# Design review: a nanobody against ribosome-binding factor A

The target is ribosome-binding factor A from a Verrucomicrobiota bacterium, a protein that helps the small ribosomal subunit mature.

Target sequence: MKHRQLRVNELVKRELSAIIAREINFEGVLVSINAVDVTPDLKSAHVFVSILGSATGASVIDKLEAHRSALQAELSRHVVLKYTPHLVFHLDDSIERGSRVLEILNEIDKLDGEGE

The site spans strands, neighbouring loops and flanking helices, offering both hydrophobic and polar surface. The binder is a 116-residue nanobody.

Starting sequence: QVQLQESGGGLVQAGGSLRLSCAASGNTDSIEIMGWYRQAPGKEREFVAGINEVNTGYADSVKGRFTISRDNAKNTVYLQMNSLKPEDTAVYYCAAIDVYTGTIYWGQGTQVTVSS

Here is the predicted structure of the unmutated complex.
């Protein structure tokens, strides 16, 4: 990955985070953009979102997708790129997956105790 | 490695206020999210409030009564709890989240008891 690509990722992450915080109200949760991966052709941006609180990941993603066009328009006003990237939102459940991974590894250890 | 130290818990009458503090120490460079969770007897640990560089989020049950804030110079997060109710009685845990690894660091907890 080139240095310019990393700078674009961080710029989009920062600006999009501020835009979402201003434009969308999420009930009962903190929604955080943890990472942005803009494709090398600058036509797409993969946005990884984590959630603290009781709202479902699906409901947060649905709300972000409902605002996609408005978010893309606002992003283009704050970040000057050759293209305004299409935003693709992904649930990053690594916070919960950190716990799930440990639980899964414990279960694998039980099942695979003699298979090594 | 991150260590969290909570303080400020105690006994208070309904309608009263408390301010919790959580100081983070150790390798805090990758800690982007800090927050508060609580666990009442016989219940699961639940989200109370979270903060990152651009936004805050609150559980619906505390919104308008609790305020999370952060002093980045001291690596300290605060929870101002106003208009306390008996249902706010719980052990309150500070959390610090490394969003890149998904690791959650927990404090030891501080007891908040709200008498009617």
């Amino acid at each position: 990955m080139k240095h310019r690509q990393l700078r674009v990722n961080e710029l989009v992450k920062r600006e999009l985070s501020a835009i979402i915080a201003r434009e969308i109200n999420f009930e009962g949760v903190l929604v955080s953009i943890n990472a942005v991966d803009v494709t090398p052709d600058l036509k797409s941006a993969h946005v990884f979102v984590s959630i603290l609180g009781s709202a479902t990941g699906a409901s947060v993603i649905d709300k972000l997708e409902a605002h996609r066009s408005a978010l893309q328009a606002e992003l283009s006003r704050h970040v000057v790129l050759k293209y305004t990237p299409h935003l693709v939102f992904h649930l990053d459940d690594s916070i919960e997956r950190g716990s799930r991974v440990l639980e899964i590894l414990n279960e694998i250890d039980k099942l695979d105790g003699e298979g090594e | 490695q991150v260590q969290l130290q909570e303080s400020g818990g105690g006994l208070v009458q309904a309608g009263g206020s408390l301010r919790l503090s959580c100081a983070a120490s150790g390798n805090t460079d990758s800690i982007e999210i800090m927050g508060w969770y609580r666990q009442a007897p016989g219940k699961e640990r639940e989200f109370v409030a979270g903060i990152n560089e651009v936004n805050t989020g609150y559980a619906d049950s505390v919104k308008g009564r609790f305020t999370i804030s952060r002093d980045n110079a001291k690596n300290t997060v605060y929870l101002q709890m106003n208009s306390l109710k008996p249902e706010d009685t719980a052990v309150y845990y500070c959390a610090a989240i490394d969003v890149y690894t998904g690791t959650i660091y927990w404090g030891q907890g501080t007891q908040v008891t709200v008498s009617s």

Numbering is sequential along each chain and follows no antibody scheme. All structures and effects on binding are computed predictions, not measurements.

## Round 1

The binder takes aspartate in place of Gly50, serine in place of Asn55, methionine in place of Tyr58 and phenylalanine in place of Ile97. Predicted affinity falls below that of the starting design.

The pose changes. Asp50 hydrogen-bonds to the target's Asn25 and Gly28 backbone, but position 55 leaves target Ala21, and position 97 trades target Leu52 and Ile95 for Leu30. The new bonds may not repay the lost packing.

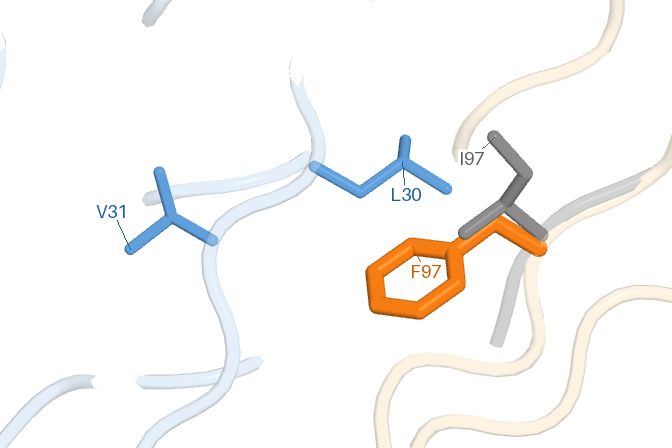
Phenylalanine in place of Ile97 near target Leu30 and Val31, with the old binder overlaid on the new pose (old side chain gray, new orange, target blue). Only one of the repeated predictions is pictured each time, with dashes for its possible hydrogen bonds; some don't hold up in repeat predictions, and the text doesn't count them.

## Round 2

With tyrosine in place of Val54, glycine for Asn55, methionine for Gly57 and glutamine for Tyr100, we'd expect much weaker binding than the starting design's.

No reliable pose emerges. Previously, Val54 and Asn55 rest on the target helix at Ser17 and Ala21, while Gly57 skims target Val29 and Leu30. Redistributing bulk along CDR2 may spoil that fit.

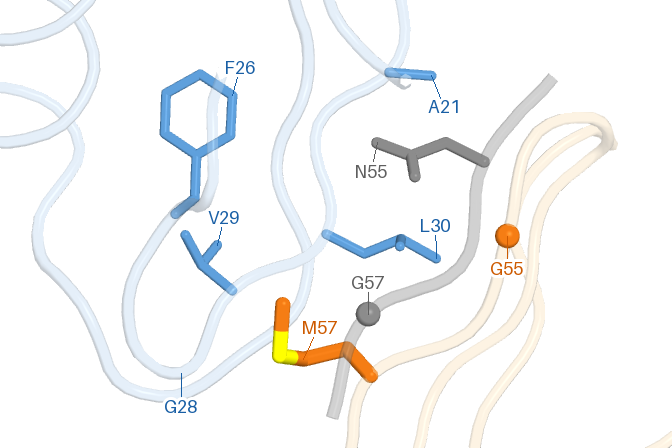
Methionine in place of Gly57 and glycine in place of Asn55, with target Ala21, Val29 and Leu30.

## Round 3

The binder bearing glutamine in place of Asn55 and isoleucine in place of Val99 is predicted to stick far worse than the starting design.

Gln55 keeps target Ala21 and adds Leu30 and a hydrogen bond to the Val31 backbone. Ile99 stays on target Asn34. These contacts do not explain the loss.

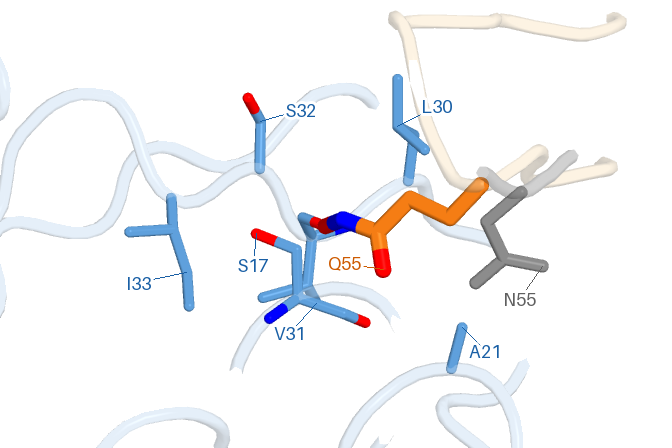
Glutamine in place of Asn55, with target Ala21, Leu30 and Val31.

## Round 4

This round puts aspartate in place of Ile33, phenylalanine for Gly57, threonine for Val99 and tyrosine for Gly102. Modelled affinity stands far below the starting design's.

The binder cannot be placed with confidence. Ile33 originally lies against target Leu52, a poor partner for a carboxylate, and rings replacing the glycines could crowd the target near Leu30 and Ile95.

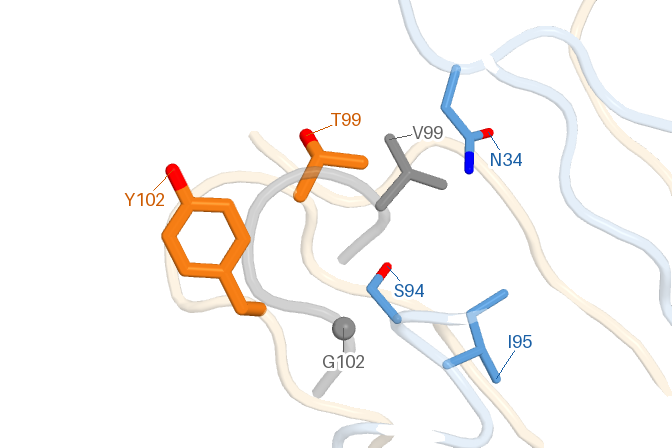
Tyrosine in place of Gly102 and threonine in place of Val99, overlaid on the earlier pose beside target Asn34, Ser94 and Ile95.

## Round 5

Glycine in place of Ser30, valine for Ile33, isoleucine for Val99 and arginine for Tyr100 render the modelled binder stickier than the starting design. This becomes the best design so far.

Ile99 reaches target Ile95 as well as Asn34, while the smaller Val33 only grazes target Leu30, Ser32 and Leu52. Elsewhere, binder Asn52 gains packing on target Leu30 and a hydrogen bond to the Val31 backbone, and binder Val54 gains target Ala21. Gly30 and Arg100 make no lasting contact. Better seating of CDR2 may explain the gain, though no single mutation can be credited.

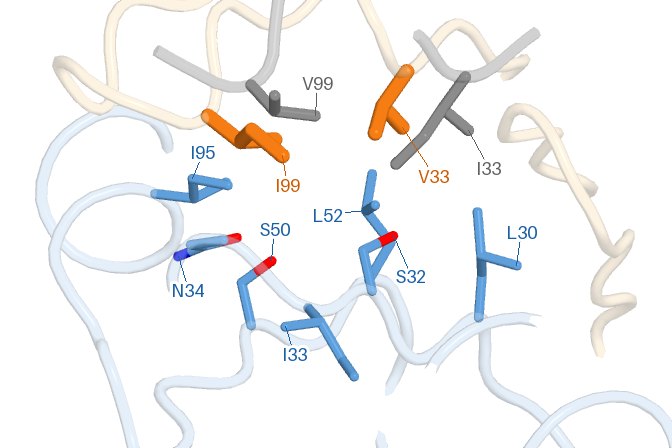
Valine in place of Ile33 and isoleucine in place of Val99, with target Asn34, Leu52 and Ile95.

## Round 6

On this prediction, arginine in place of Glu32, leucine for Val33, isoleucine for Asn55 and phenylalanine for Tyr58 would make binding weaker than the round 5 design's.

The charge reversal removes Glu32's salt bridge to target Lys13. Binder Glu53 takes it over, but sits near the like-charged target Glu10. Leu33 packs against target Ser32 and Leu52, yet position 55 moves from target Ala21 to Leu30, and the contacts recently gained by Asn52 and Val54 disappear.

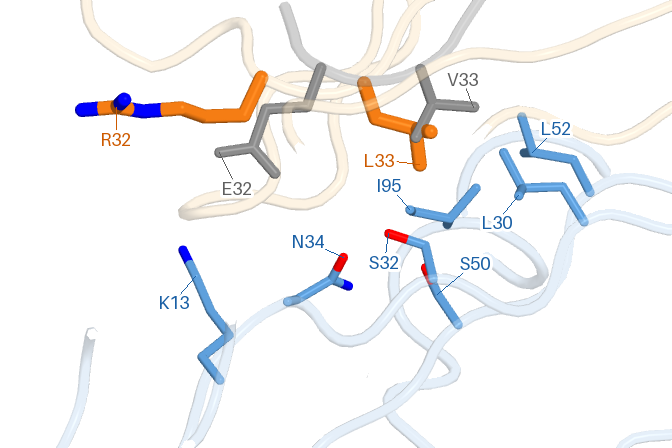
Leucine in place of Val33 and arginine in place of Glu32, with target Lys13, Ser32 and Leu52.

## Round 7

The mutations are glutamine in place of Asn55 and lysine in place of Ile104. Predicted affinity rises over the round 5 design's, and both are carried forward.

The longer Gln55 spans target Ala21 and Leu30. Position 104 leaves target Ile95 and Ser99 to brush Ile51 and Leu52. As the pose shifts, binder Ile97 also loses target Ile95, but the framework gains: Tyr37 hydrogen-bonds to the target's Gly53 backbone and Phe47 reaches target Gly28. Gln55 and Ile99 fare badly together in round 3, so their value seems to depend on context.

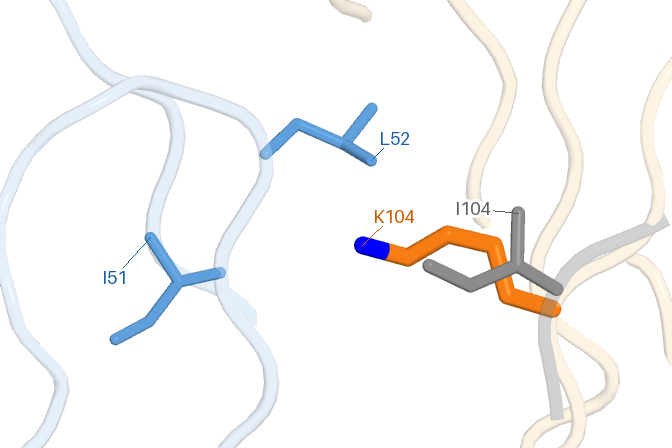
Lysine in place of Ile104 near target Ile51 and Leu52, with the old binder overlaid on the new pose.

## Round 8

With serine in place of Gly50, alanine for Val54, tyrosine for Gln55 and arginine for Gly57, we'd expect far weaker binding than from the best design so far.

The pose is uncertain. Alanine offers less surface to target Ser17 and Ala21, and both glycines lie by target Leu30, where side chains may not fit.

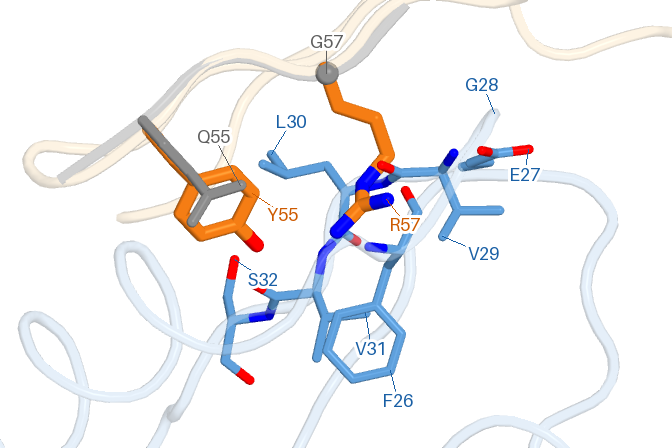
Tyrosine in place of Gln55 and arginine in place of Gly57, overlaid on the earlier pose beside target Phe26 through Ser32.

## Round 9

The binder bearing aspartate in place of Gly50, tryptophan for Tyr58, valine for Ile99 and glutamate for Thr101 is predicted to stick much worse than the best design so far.

There is no dependable pose. In the previous arrangement, Asp50 would bring charge near the target's hydrophobic Leu30 and Leu52, and Glu101 might repel target Asp93.

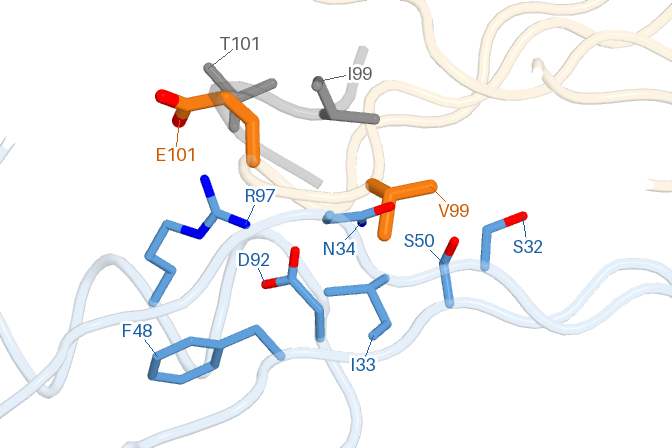
Valine in place of Ile99 and glutamate in place of Thr101, overlaid on the earlier pose beside target Asn34, Asp92 and Arg97.

## Round 10

After alanine in place of Gly35, lysine for Gly50, leucine for Ile51 and tyrosine for Lys104, computed affinity stands far below that of the best design so far.

All four original residues lightly touch target Leu30, Leu52 or both. A long, charged Lys50 plausibly suits this patch poorly, but no trustworthy pose confirms it.

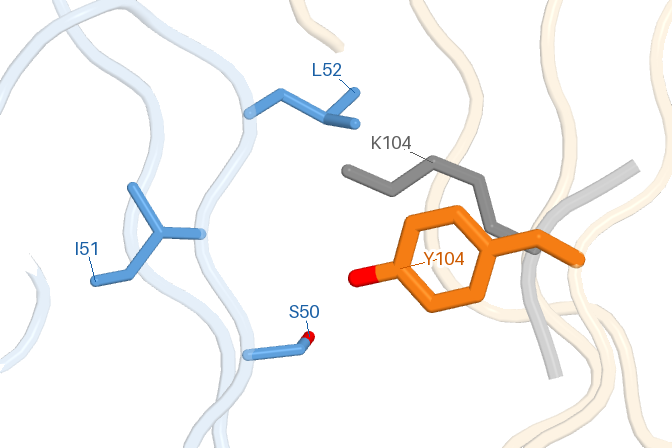
Tyrosine in place of Lys104, overlaid on the earlier pose beside target Ser50, Ile51 and Leu52.

## Round 11

Threonine in place of Val33, tryptophan for Ile51, isoleucine for Val54 and tyrosine for Ile99 render the modelled binder far less sticky than the best design so far.

Thr33 keeps target Leu52 and adds a hydrogen bond to Ser32. However, position 54 loses target Ala21, and position 99 loses its backbone hydrogen bond to target Arg97. Trp51 adds bulk without new contact. A looser hold on the helices may contribute.

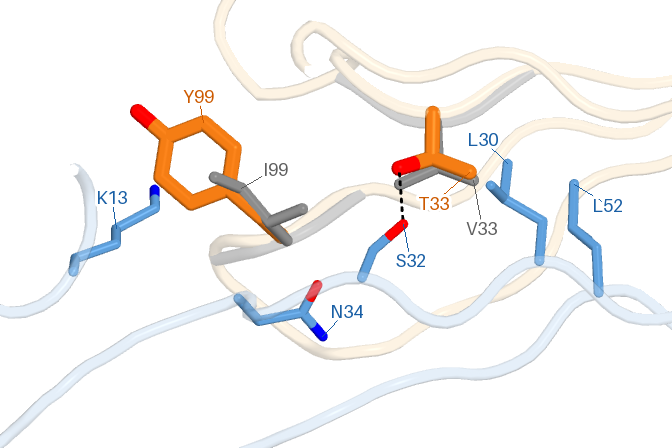
Threonine in place of Val33 and tyrosine in place of Ile99 near target Ser32, Asn34 and Leu52, with the old binder overlaid on the new pose.

## Round 12

On this prediction, histidine in place of Gln55 and serine in place of Thr56 would make binding much weaker than in the best design so far.

No convincing pose is found. A rigid imidazole may not bridge target Ala21 and Leu30 as glutamine does, though Thr56's lost methyl group could also matter.

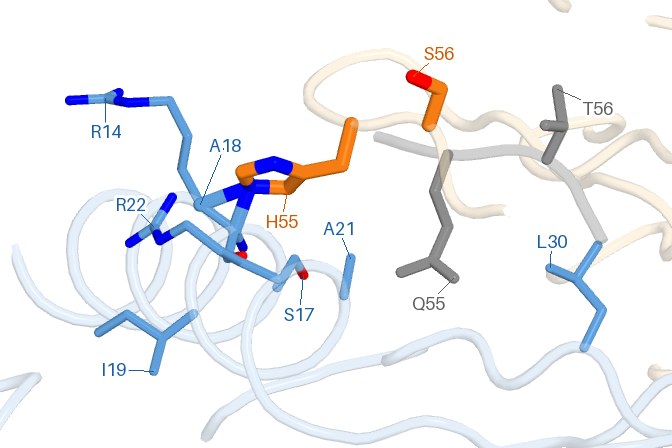
Histidine in place of Gln55 and serine in place of Thr56, with target Ser17, Ala21 and Leu30.

## Round 13

The binder takes tyrosine in place of Met34 and phenylalanine in place of Gly50. Predicted affinity drops sharply from the best design so far.

Both original residues just reach target Leu52. The rings may crowd the interface or disturb the nanobody's own packing, but the pose is unresolved.

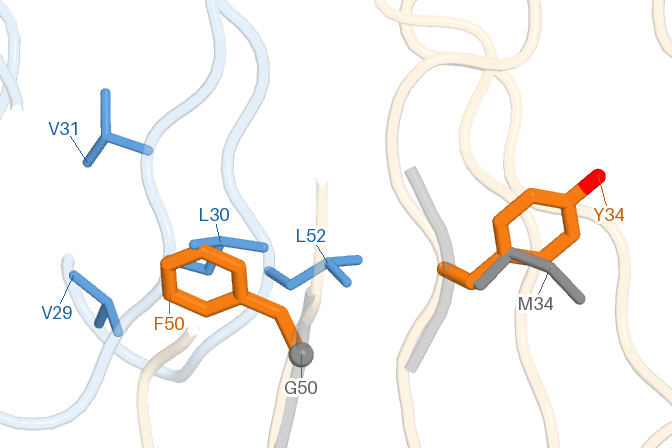
Phenylalanine in place of Gly50 and tyrosine in place of Met34, overlaid on the earlier pose beside target Leu30 and Leu52.

## Round 14

With glutamate in place of Tyr58 and methionine in place of Ile97, we'd expect weaker binding than from the best design so far.

Position 58 still grazes target Gly28 and Val29. The pose shifts, position 97 exchanges target Leu52 for Ile95, and binder Tyr37 loses its bond to target Gly53. As in round 7, holding the Leu52 region appears more useful than reaching Ile95.

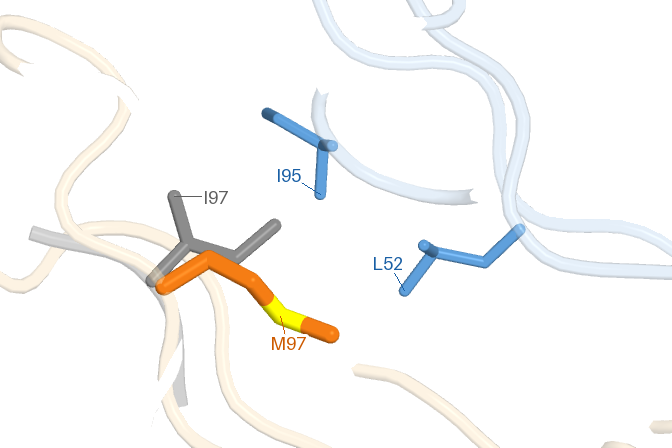
Methionine in place of Ile97 near target Leu52 and Ile95, with the old binder overlaid on the new pose.

## Round 15

The binder bearing valine in place of Gly35 and tyrosine in place of Gly57 is predicted to stick far worse than the best design so far.

Its placement is unreliable. Gly35 sits beside target Leu52 and Gly57 beside target Val29 and Leu30, so added bulk may prevent the same close approach.

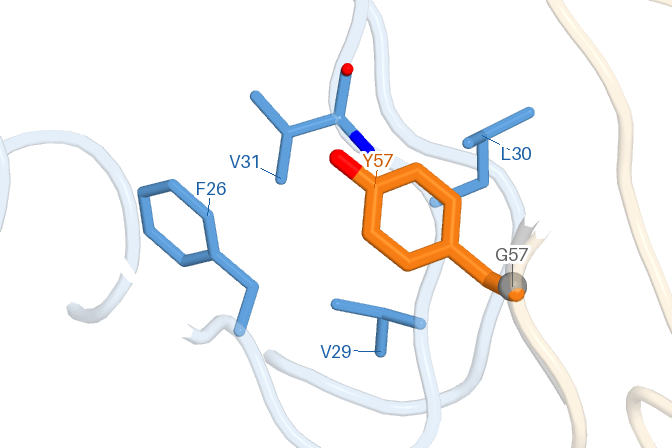
Tyrosine in place of Gly57, overlaid on the earlier pose beside target Phe26, Val29 and Leu30.

## Round 16

After leucine in place of Gly35, tryptophan for Val54, phenylalanine for Gln55 and leucine for Arg100, modelled affinity stands below that of the best design so far.

In a shifted pose, Leu35 meets target Leu52, the rings spread over the helix around target Ala21, and binder Thr56 and Tyr58 form backbone hydrogen bonds with target Val29 and Gly28. In exchange, the binder's Val33, Tyr37, Phe47 and position 100 lose their respective contacts with target Leu52, Gly53, Gly28 and Arg97. The added hydrophobic surface apparently does not compensate.

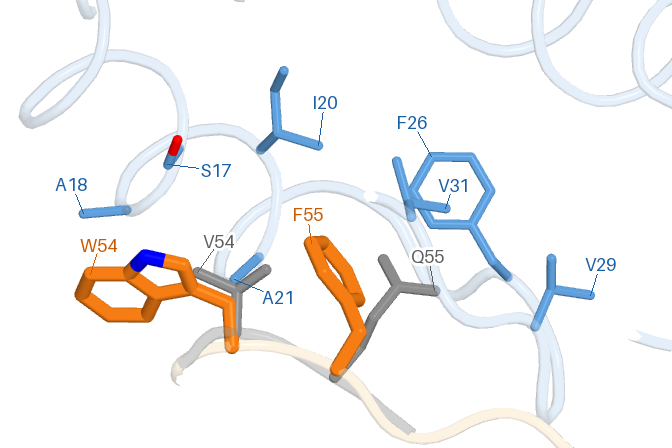
Phenylalanine in place of Gln55 and tryptophan in place of Val54 near target Ser17, Ala21 and Phe26, with the old binder overlaid on the new pose.

## What this target wants from a binder

The best design overall comes from round 7 and is predicted to bind far better than the start. It carries Gly30, Val33, Ile99 and Arg100 from round 5, plus Gln55 and Lys104.

Final sequence: QVQLQESGGGLVQAGGSLRLSCAASGNTDGIEVMGWYRQAPGKEREFVAGINEVQTGYADSVKGRFTISRDNAKNTVYLQMNSLKPEDTAVYYCAAIDIRTGTKYWGQGTQVTVSS

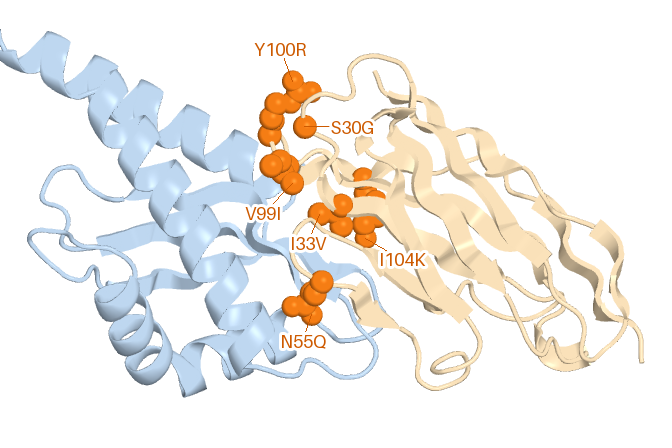
The final complex, with the target pale blue, the binder pale orange and side chains that differ from the start as orange spheres.

The predictions favor hydrophobic cover for target Leu52, supplied by the binder's aliphatic Val33 and Ile97 and aromatic Tyr37 and Phe47, with Tyr37 also bonding to the target's Gly53 backbone. In CDR2, they favor a compact Val54 against target Ser17 and Ala21, flanked by amides: Asn52 hydrogen-bonds to target Val31 and Ser32, and Gln55 spans target Ala21 and Leu30. An acidic Glu32 pairs with target Lys13, a branched Ile99 rests on target Asn34, and the backbones of Ile99 and Arg100 bond to target Arg97.

They disfavor replacing binder Gly35, Gly50 or Gly57, putting rings at positions 54 and 55, and reversing the charge at position 32. Every round combines mutations, so these preferences are inferences about positions working together.